# An antibody Fv against an acyltransferase: review of interface changes

The antibody covers a surface of the acyltransferase made of short strands and neighbouring loops. The strands present a phenylalanine among polar side chains, while the loops offer a tryptophan, an arginine, a glutamine and several small residues.

Target sequence: MKVHGPTELSASTHLGRNVNFNGLRVNGTGTLRIGDNFHSGEDCLIVTQNHRYHGEALPYDANYDLLPVTVGDNVWFGSRVTVLGGVTIGEGAIVQAASCVVKDVPAGAIVGGHPASQFSERDMAHYERLKSEDRFH

Starting Fv: VH: QVQLVQSGAEVKKPGASVKVSCKAFGYTFTSYFLHWVRQAPGQGLEWVGWINPKNGNTNYAQKFQGRVTMTRDTSISTAYMELSRLRSDDTAVYYCARGFGESGALAIWGQGTMVTVSS VL: DIQMTQSPSSVSASVGDRVTIACRASESTEILVNWYQQRPGKAPQLLIYANSNLESGVPSRFSGSGSGTDFTLTINSLQPEDFATYYCQQNFGGIFTFGGGTKLEIK

Folding the sequences together gives this model.
């Protein structure tokens, strides 16, 4: 693991190999899984829980809904990416800087915006070739 | 050879609609987003929108929302742009272009289709 | 939507000159900017993608740089074929916005 900026991981965070953080904070105790060769830009946030707003108090009660997040292998986050709880980000996805991920991201998709949506994708033949040759940064 | 080939020039009256086609050659049509960009005479480039040929999802510039419809037919590797309720300021060359990579860069362009709207 | 302000709107230069064209984004993000050349009567052609990457077949006298809100295209040692109009373009959130263009004219 390489860390080049402020990073705060939870006890429920599970990392693959060769992960790189230029700054990422996890908010919540829900499970976060990050695959191999992940890279983050600066000031990223992953949320893995919400206060329970549909319970017995306003604006929420003392309970939390745990909302696990899964990030596949070879994923790249630009700086200031936010990920909301309960999403799966497929392998090889790229998340444009300053984006807010609110739903699942398909493998190899390039997504951006607030809320993030797909606007491009990897050349999957090229991606699979590099992966098969172990060409990781 | 990778190329995009567009339909021929169109002359329309105000209030009509126009449908321009863009046929893809030499690559897997469904693997790249396809954009439409227009250029009025003597003016700059203006993005109209894109379509993902894989699933038909679109995104339009706000200026064109409600007047533009982008479709595709994957069986013939062809995308379409239809612009309705035409006005004289819709007179422009309309290009299709293929996007790629993390920047969505437009590396492959069609030859352009002149659409003239005159009363 | 992020607006791209391109300057200058036109520039006169001689063969062999160095020219710099600027684009400024309306918001400070880590956006990626693409640059295009358009010769009269022709479709645009990609020159630079993702700020600084040279498209295949583009001469090395072209270069791009920038970050934050400020991006530049530089042409070293102008050639006769470089007299054209140049556009920057960004795509934050899948919304594509072009700069107003810079016409490069022979002096």
């Amino acid at each position: 693991m390489k860390v080049h900026g402020p990073t705060e991981l939870s006890a429920s965070t599970h990392l693959g190999r060769n992960v790189n953080f230029n700054g990422l904070r996890v908010n919540g105790t829900g499970t976060l899984r990050i695959g191999d060769n992940f890279h983050s830009g600066e000031d990223c946030l992953i949320v893995t829980q919400n206060h329970r707003y549909h319970g017995e108090a306003l604006p929420y009660d003392a309970n939390y809904d745990l909302l696990p997040v899964t990030v596949g292998d070879n994923v790249w986050f630009g700086s200031r990416v936010t990920v909301l709880g309960g999403v799966t980000i497929g392998e090889g996805a790229i998340v444009q800087a300053a984006s807010c991920v609110v739903k699942d991201v398909p493998a190899g998709a390039i997504v951006g915006g607030h809320p993030a949506s797909q606007f491009s994708e990897r050349d999957m033949a090229h991606y699979e070739r590099l992966k098969s040759e172990d060409r990781f940064h | 050879q990778v190329q995009l080939v567009q339909s021929g020039a169109e002359v329309k009256k105000p209030g009509a609609s126009v449908k321009v086609s863009c046929k893809a050659f030499g690559y897997t049509f469904t693997s790249y987003f396809l954009h439409w960009v227009r250029q009025a005479p003597g003016q700059g480039l203006e993005w109209v929108g894109w379509i993902n040929p894989k699933n038909g999802n679109t995104n339009y510039a706000q200026k064109f929302q409600g007047r533009v419809t982008m479709t595709r037919d994957t069986s013939i590797s062809t995308a379409y742009m239809e612009l309705s309720r035409l006005r004289s300021d819709d007179t422009a060359v309309y290009y299709c272009a293929r996007g790629f990579g993390e920047s969505g860069a437009l590396a492959i362009w069609g030859q352009g289709t002149m659409v003239t709207v005159s009363s | 939507d992020i607006q791209m302000t391109q300057s200058p709107s036109s520039v006169s230069a001689s063969v062999g000159d160095r020219v710099t064209i600027a684009c400024r984004a309306s918001e400070s993000t880590e956006i990626l900017v693409n640059w295009y050349q358009q010769r009269p009567g022709k479709a645009p052609q990609l020159l630079i993608y993702a700020n600084s990457n040279l498209e295949s077949g583009v001469p090395s006298r072209f270069s791009g740089s920038g970050s934050g809100t400020d991006f530049t295209l530089t042409i070293n040692s102008l050639q006769p074929e470089d007299f054209a109009t140049y556009y920057c373009q960004q795509n934050f959130g899948g919304i594509f916005t072009f700069g107003g263009g810079t016409k490069l004219e022979i002096k």

Residues are numbered sequentially along each chain, not by an antibody convention. Antibody residues are marked heavy or light, and all others belong to the target. Every structure and outcome here comes from computation, and none is an experimental measurement.

At the start, heavy Phe33 lies against Gln118, Phe119 and Ser120, and heavy Trp50 also meets Phe119. Heavy Lys54 forms a salt bridge with Glu121, the backbone of heavy Gly101 hydrogen-bonds to Ser120, and heavy Glu102 rests on Trp76. Light Glu30 contacts Ala97, light Phe92 covers Gln96, Ala98 and Gly113, and the backbone of light Gly93 bonds to Gln96. Each design is made from, and compared with, the best one so far, called the template.

## Light Phe92 to Trp

Changing light Phe92 to Trp in CDR-L3 increases predicted affinity. The indole keeps the contacts with Gln96, Ala98 and Gly113 and adds a hydrogen bond to the backbone of Ala97. A phenyl ring has no donor to offer, so this bond plausibly explains the gain. The design becomes the template.

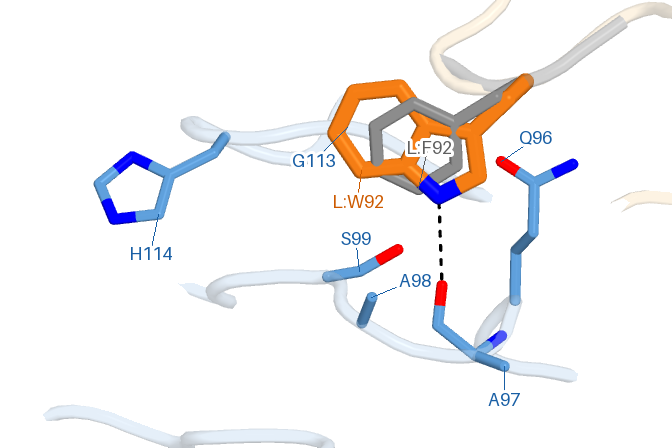
Light Phe92 to Trp, with the old side chain in gray, the new one in orange, and target residues including Gln96, Ala97, Ala98 and Gly113 in blue. These views use one predicted model apiece and draw its polar contacts as dashes; the text goes by what most predictions agree on, which may be fewer bonds.

## Heavy Ser31 to Ile, light Gly93 to Ile and light Gly94 to Lys

Together, heavy Ser31 to Ile, light Gly93 to Ile and light Gly94 to Lys are predicted to be very harmful. In the template, light Gly93 bonds to Gln96, while heavy Ser31 only grazes Glu121 and light Gly94 grazes Phe119. The new complex cannot be modelled reliably, so its contacts are unknown. CDR-L3 may need the small size or flexibility of its glycines, but no single change can be blamed.

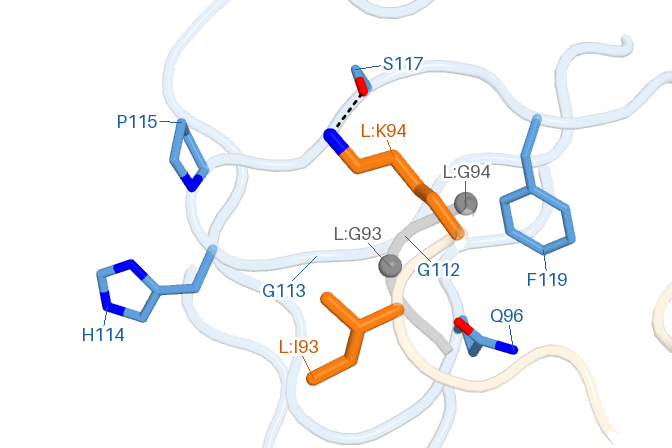
Light Gly93 to Ile and light Gly94 to Lys, near Gln96, Gly113, His114 and Phe119.

## Heavy Phe100 to Gly, heavy Glu102 to Ile and light Thr29 to Ile

With heavy Phe100 to Gly, heavy Glu102 to Ile and light Thr29 to Ile, predicted affinity increases. Heavy Glu102 lies against Trp76 and Ile110 in the template, whereas the isoleucine meets Trp76 and Ile94. A nonpolar side chain probably suits this hydrophobic patch better than a carboxylate does.

Heavy position 100 stays in marginal contact with Ser120, and light Ile29 brushes Ala97 and Ala98 as well as Arg80, which the threonine already reaches. The contributions cannot be separated, and all three changes enter the template.

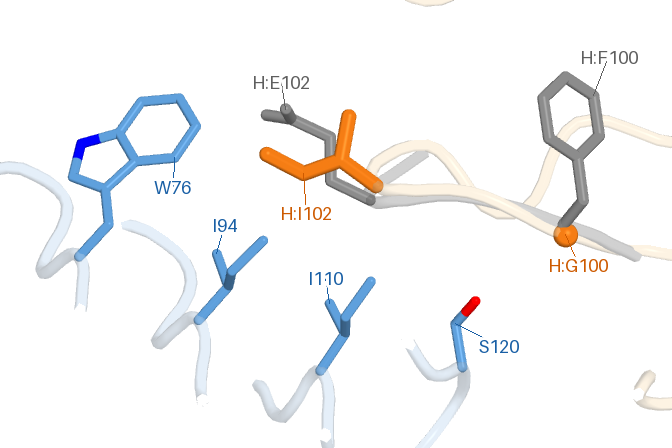
Heavy Glu102 to Ile and heavy Phe100 to Gly, with Trp76, Ile94, Ile110 and Ser120.

## Heavy Ser31 to Thr and heavy Tyr32 to Gly

In CDR-H1, heavy Ser31 to Thr with heavy Tyr32 to Gly is predicted to be helpful. The threonine, like the serine, only skims Glu121. The tyrosine makes little contact beyond a touch on Asp123, while the glycine forms a backbone hydrogen bond to Glu121. Removing the ring may let the main chain approach the strand, although neither change is tested alone. Both are carried forward.

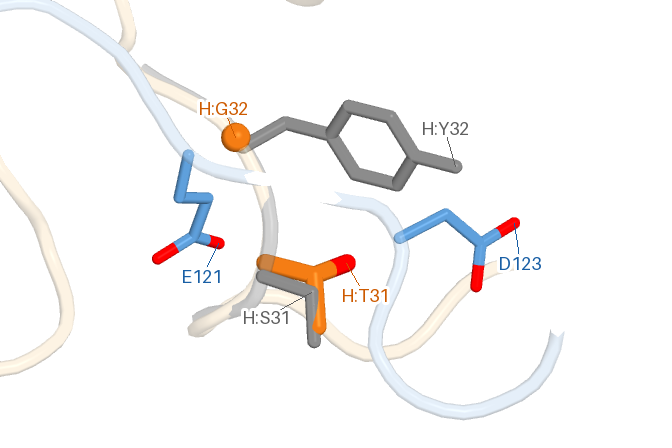
Heavy Tyr32 to Gly and heavy Ser31 to Thr, beside Glu121 and Asp123.

## Heavy Gly100 to His and light Gly93 to Ala

Pairing heavy Gly100 to His with light Gly93 to Ala decreases predicted affinity. The histidine adds a faint contact with Glu121 to the existing one with Ser120, and the alanine preserves the backbone bond to Gln96. These contacts do not explain the loss, and the template keeps both glycines.

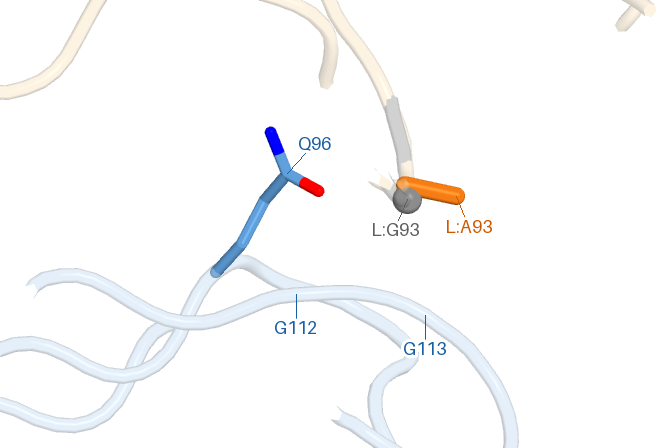
Light Gly93 to Ala, with Gln96, Gly112 and Gly113.

## Heavy Phe33 to Asp and light Gly93 to Gln

When heavy Phe33 changes to Asp and light Gly93 to Gln, predicted affinity decreases sharply. The aspartate gives up the aromatic cover over Gln118, Phe119 and Ser120 and puts a negative charge near Glu121, where repulsion is likely. The glutamine trades the bond to Gln96 for a main-chain bond with Gly112 and contacts with Gly113 and His114.

Elsewhere, heavy Trp50 loses Phe119, heavy Lys54 loses its salt bridge and heavy Ile102 leaves Trp76, while light Glu30 and light Asn91 gain contacts. This pattern suggests that the whole Fv shifts. Neither change is kept.

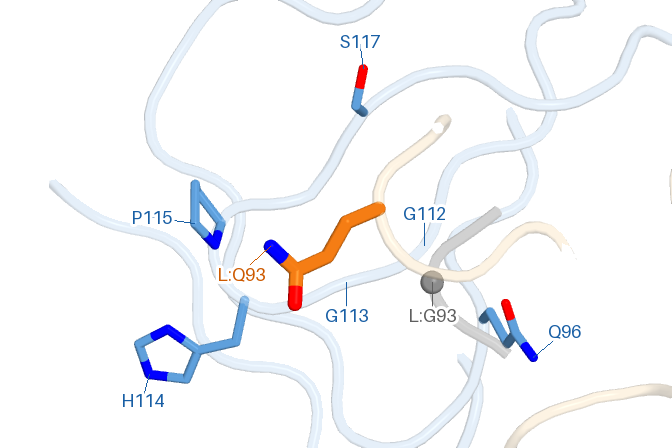
Light Gly93 to Gln, among Gln96, Gly112, Gly113 and His114.

## Heavy Ala105 to Pro, light Glu30 to Phe and light Trp92 to Phe

The combination of heavy Ala105 to Pro, light Glu30 to Phe and light Trp92 to Phe is predicted to be severely harmful. No dependable model of the complex emerges. In the current template, light Glu30 hydrogen-bonds to Ser79 and forms a salt bridge with Arg80, and light Trp92 bonds to Ala97. Phenylalanine side chains can supply none of these interactions. Heavy Ala105 has no stable contact with the target, though a proline could reshape CDR-H3. The template stands.

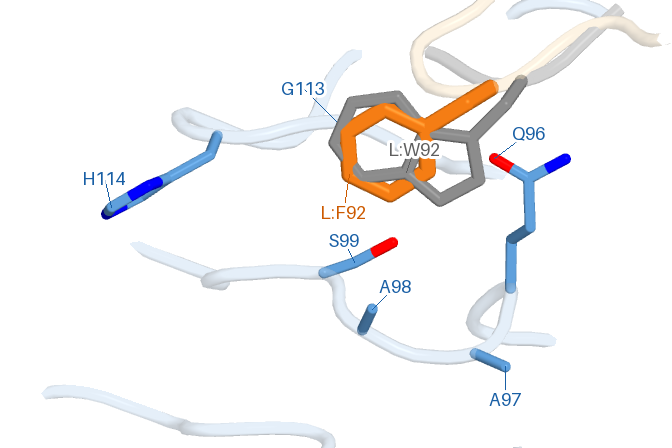
Light Trp92 to Phe, with Gln96, Ala97, Ala98 and Gly113.

## Light Ser28 to Phe, light Glu30 to Asn and light Phe96 to Met

Light Ser28 to Phe, light Glu30 to Asn and light Phe96 to Met bring a large decrease in predicted affinity. The neutral asparagine rests on Ala97 and lacks the glutamate's bonds to Ser79 and Arg80. Light Phe28 settles on Ala98, where the serine only grazes Arg80, and light Met96 loses a slight contact with Phe119. The missing polar bonds are a likely cause, though they are not isolated here. The changes are dropped.

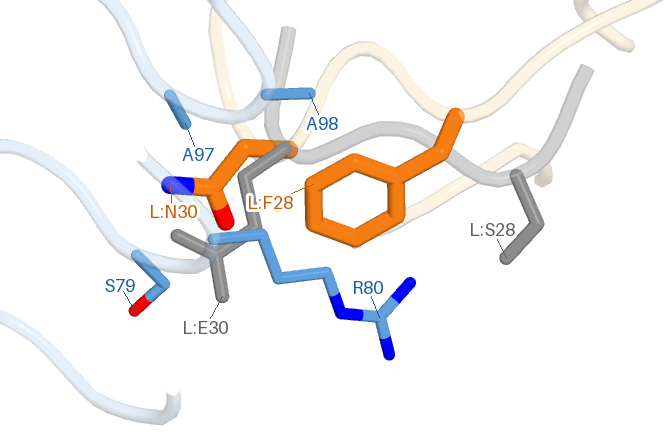
Light Glu30 to Asn and light Ser28 to Phe, near Ser79, Arg80, Ala97 and Ala98.

## Heavy Asn52 to Asp and heavy Gly101 to Thr

A design with heavy Asn52 to Asp and heavy Gly101 to Thr has much lower predicted affinity. The aspartate loses the asparagine's faint contact with Gln118. The threonine keeps the backbone bond to Ser120, but the salt bridge between light Glu30 and Arg80 disappears. Added charge or a branched side chain in CDR-H3 might alter how the Fv sits, although the local contacts reveal little. The template is unchanged.

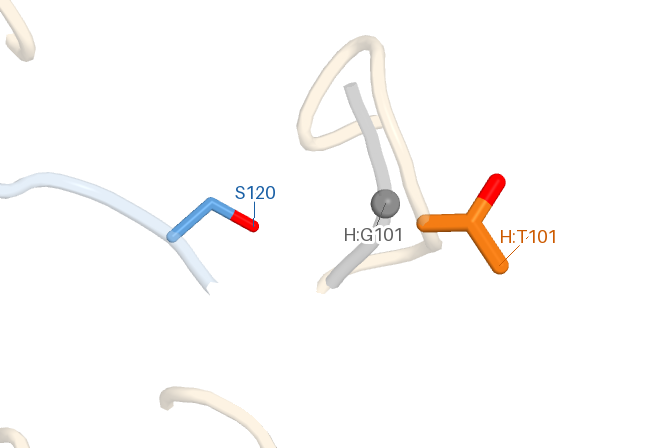
Heavy Gly101 to Thr, beside Ser120.

## Heavy Ile102 to Phe, light Ile29 to Ala and light Trp92 to Thr

Taken together, heavy Ile102 to Phe, light Ile29 to Ala and light Trp92 to Thr are predicted to be very harmful. The phenylalanine retains Trp76 and Ile94 and adds a backbone bond to Gln96, but neither new light residue holds a lasting contact. Light Gly93 also loses its bond to Gln96, and heavy Trp50 leaves Phe119. New packing by light Glu30 and light Asn91 apparently cannot make up for these losses, and the design is set aside.

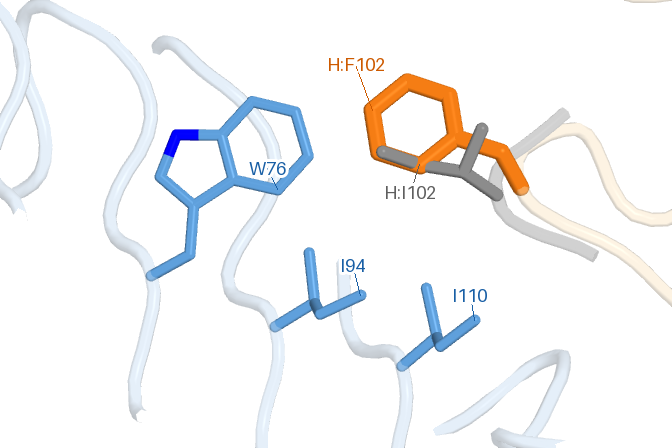
Heavy Ile102 to Phe, with Trp76, Ile94 and Ile110.

## Heavy Gly100 to Tyr, light Asn91 to Phe and light Trp92 to Phe

Changing heavy Gly100 to Tyr, light Asn91 to Phe and light Trp92 to Phe greatly decreases predicted affinity. The tyrosine merely brushes Ser120 and Glu121. Light Phe91 turns weak contacts into packing on Phe119 and a backbone bond to Gln96, while heavy Trp50 and light Gly93, respectively, lose those same partners, which suggests displacement. Light Phe92 keeps Gln96 and Ala98 but lacks Gly113 and the bond to Ala97. None of the changes is retained.

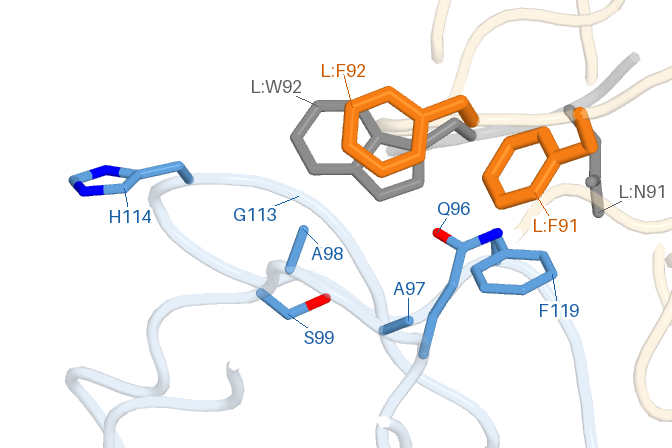
Light Trp92 to Phe and light Asn91 to Phe, near Gln96, Ala97, Ala98 and Phe119.

## Light Asn91 to Ala

On its own, light Asn91 to Ala is predicted to be strongly harmful. The asparagine has only slight contact with Gln96 and Phe119. The alanine gains a backbone bond to Gln96, while light Glu30 gains Ala97 and light Leu32 gains Gln96, so the contacts do not account for the result. The asparagine, which stays, may help to shape CDR-L3.

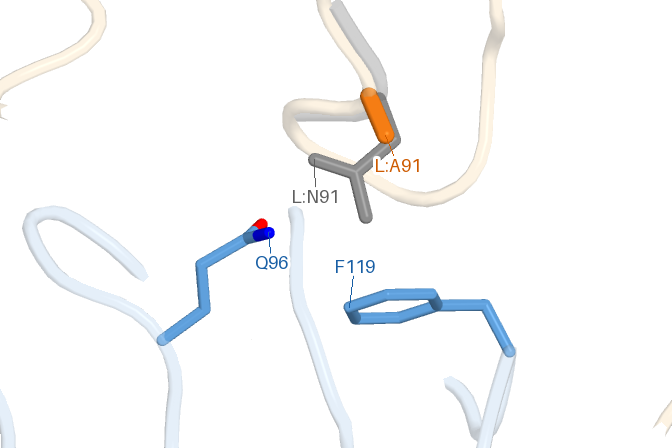
Light Asn91 to Ala, with Gln96 and Phe119.

## Light Trp92 to Thr

With light Trp92 to Thr as the only change, predicted affinity decreases. The threonine scarcely reaches Gln96 and replaces neither the indole's broad packing nor its bond to Ala97. Light Asn91 engages Gln96 and Phe119 more closely, and light Glu30 gains Ala97 but loses its salt bridge to Arg80. The small side chain seems unable to span this patch, and the template keeps the tryptophan.

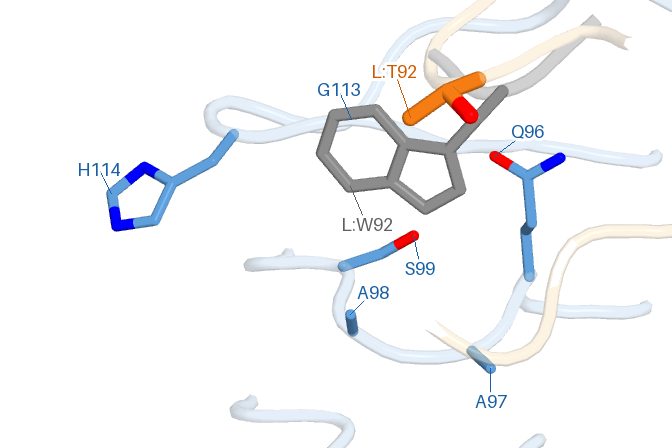
Light Trp92 to Thr, with Gln96, Ala97, Ala98 and Gly113.

## Heavy Gly101 to Asp

Heavy Gly101 to Asp causes a steep decrease in predicted affinity. The backbone bond to Ser120 survives and light Asn91 gains packing on Phe119, so the contacts offer no explanation. Since the design with neutral threonine here also fares badly, limited room or a backbone shape suited to glycine may matter more than charge. The glycine stays.

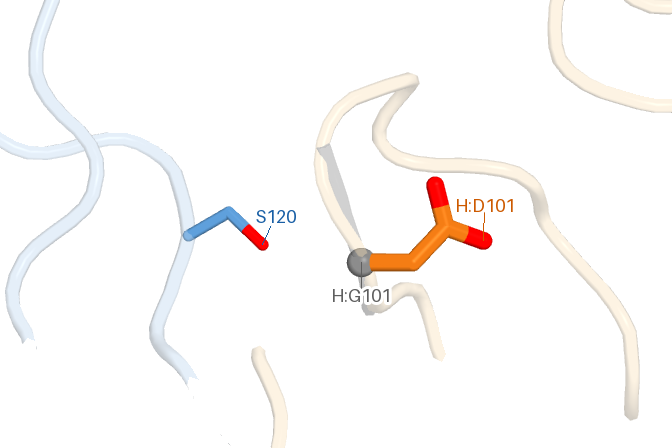
Heavy Gly101 to Asp, beside Ser120.

## The resulting design and what the target favors

The best design carries heavy Ser31 to Thr, heavy Tyr32 to Gly, heavy Phe100 to Gly, heavy Glu102 to Ile, light Thr29 to Ile and light Phe92 to Trp. Its predicted affinity is far above that of the starting Fv, and its interface is modelled with confidence.

Final Fv: VH: QVQLVQSGAEVKKPGASVKVSCKAFGYTFTTGFLHWVRQAPGQGLEWVGWINPKNGNTNYAQKFQGRVTMTRDTSISTAYMELSRLRSDDTAVYYCARGGGISGALAIWGQGTMVTVSS VL: DIQMTQSPSSVSASVGDRVTIACRASESIEILVNWYQQRPGKAPQLLIYANSNLESGVPSRFSGSGSGTDFTLTINSLQPEDFATYYCQQNWGGIFTFGGGTKLEIK

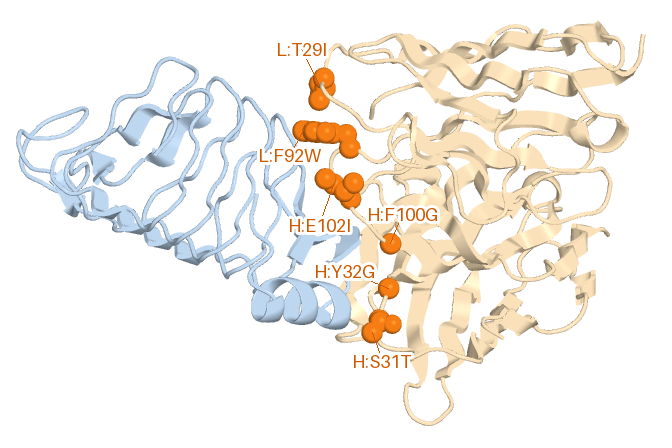
The whole final complex, with the target in pale blue, the antibody in pale orange and side chains that differ from the start as orange spheres.

Along the strand from Gln118 to Glu121, the predictions favor aromatic cover from heavy Phe33 and heavy Trp50, a positive charge at heavy Lys54, and backbone hydrogen bonds from heavy Gly32 and heavy Gly101. Over the loops, they favor nonpolar heavy Ile102 against Trp76 and Ile94, acidic light Glu30 beside Ser79 and Arg80, and light Gly93 at Gln96. Light Trp92 supplies both a broad ring and a donor for the Ala97 backbone.

Single changes give the clearest support to light Trp92, light Asn91 and heavy Gly101, while the other preferences rest on combined changes or modelled contacts alone. The predictions argue against adding side chains to the interface glycines, placing an acid near Glu121, removing the charge that faces Arg80, shrinking light Trp92, or replacing light Asn91 just because it makes little contact.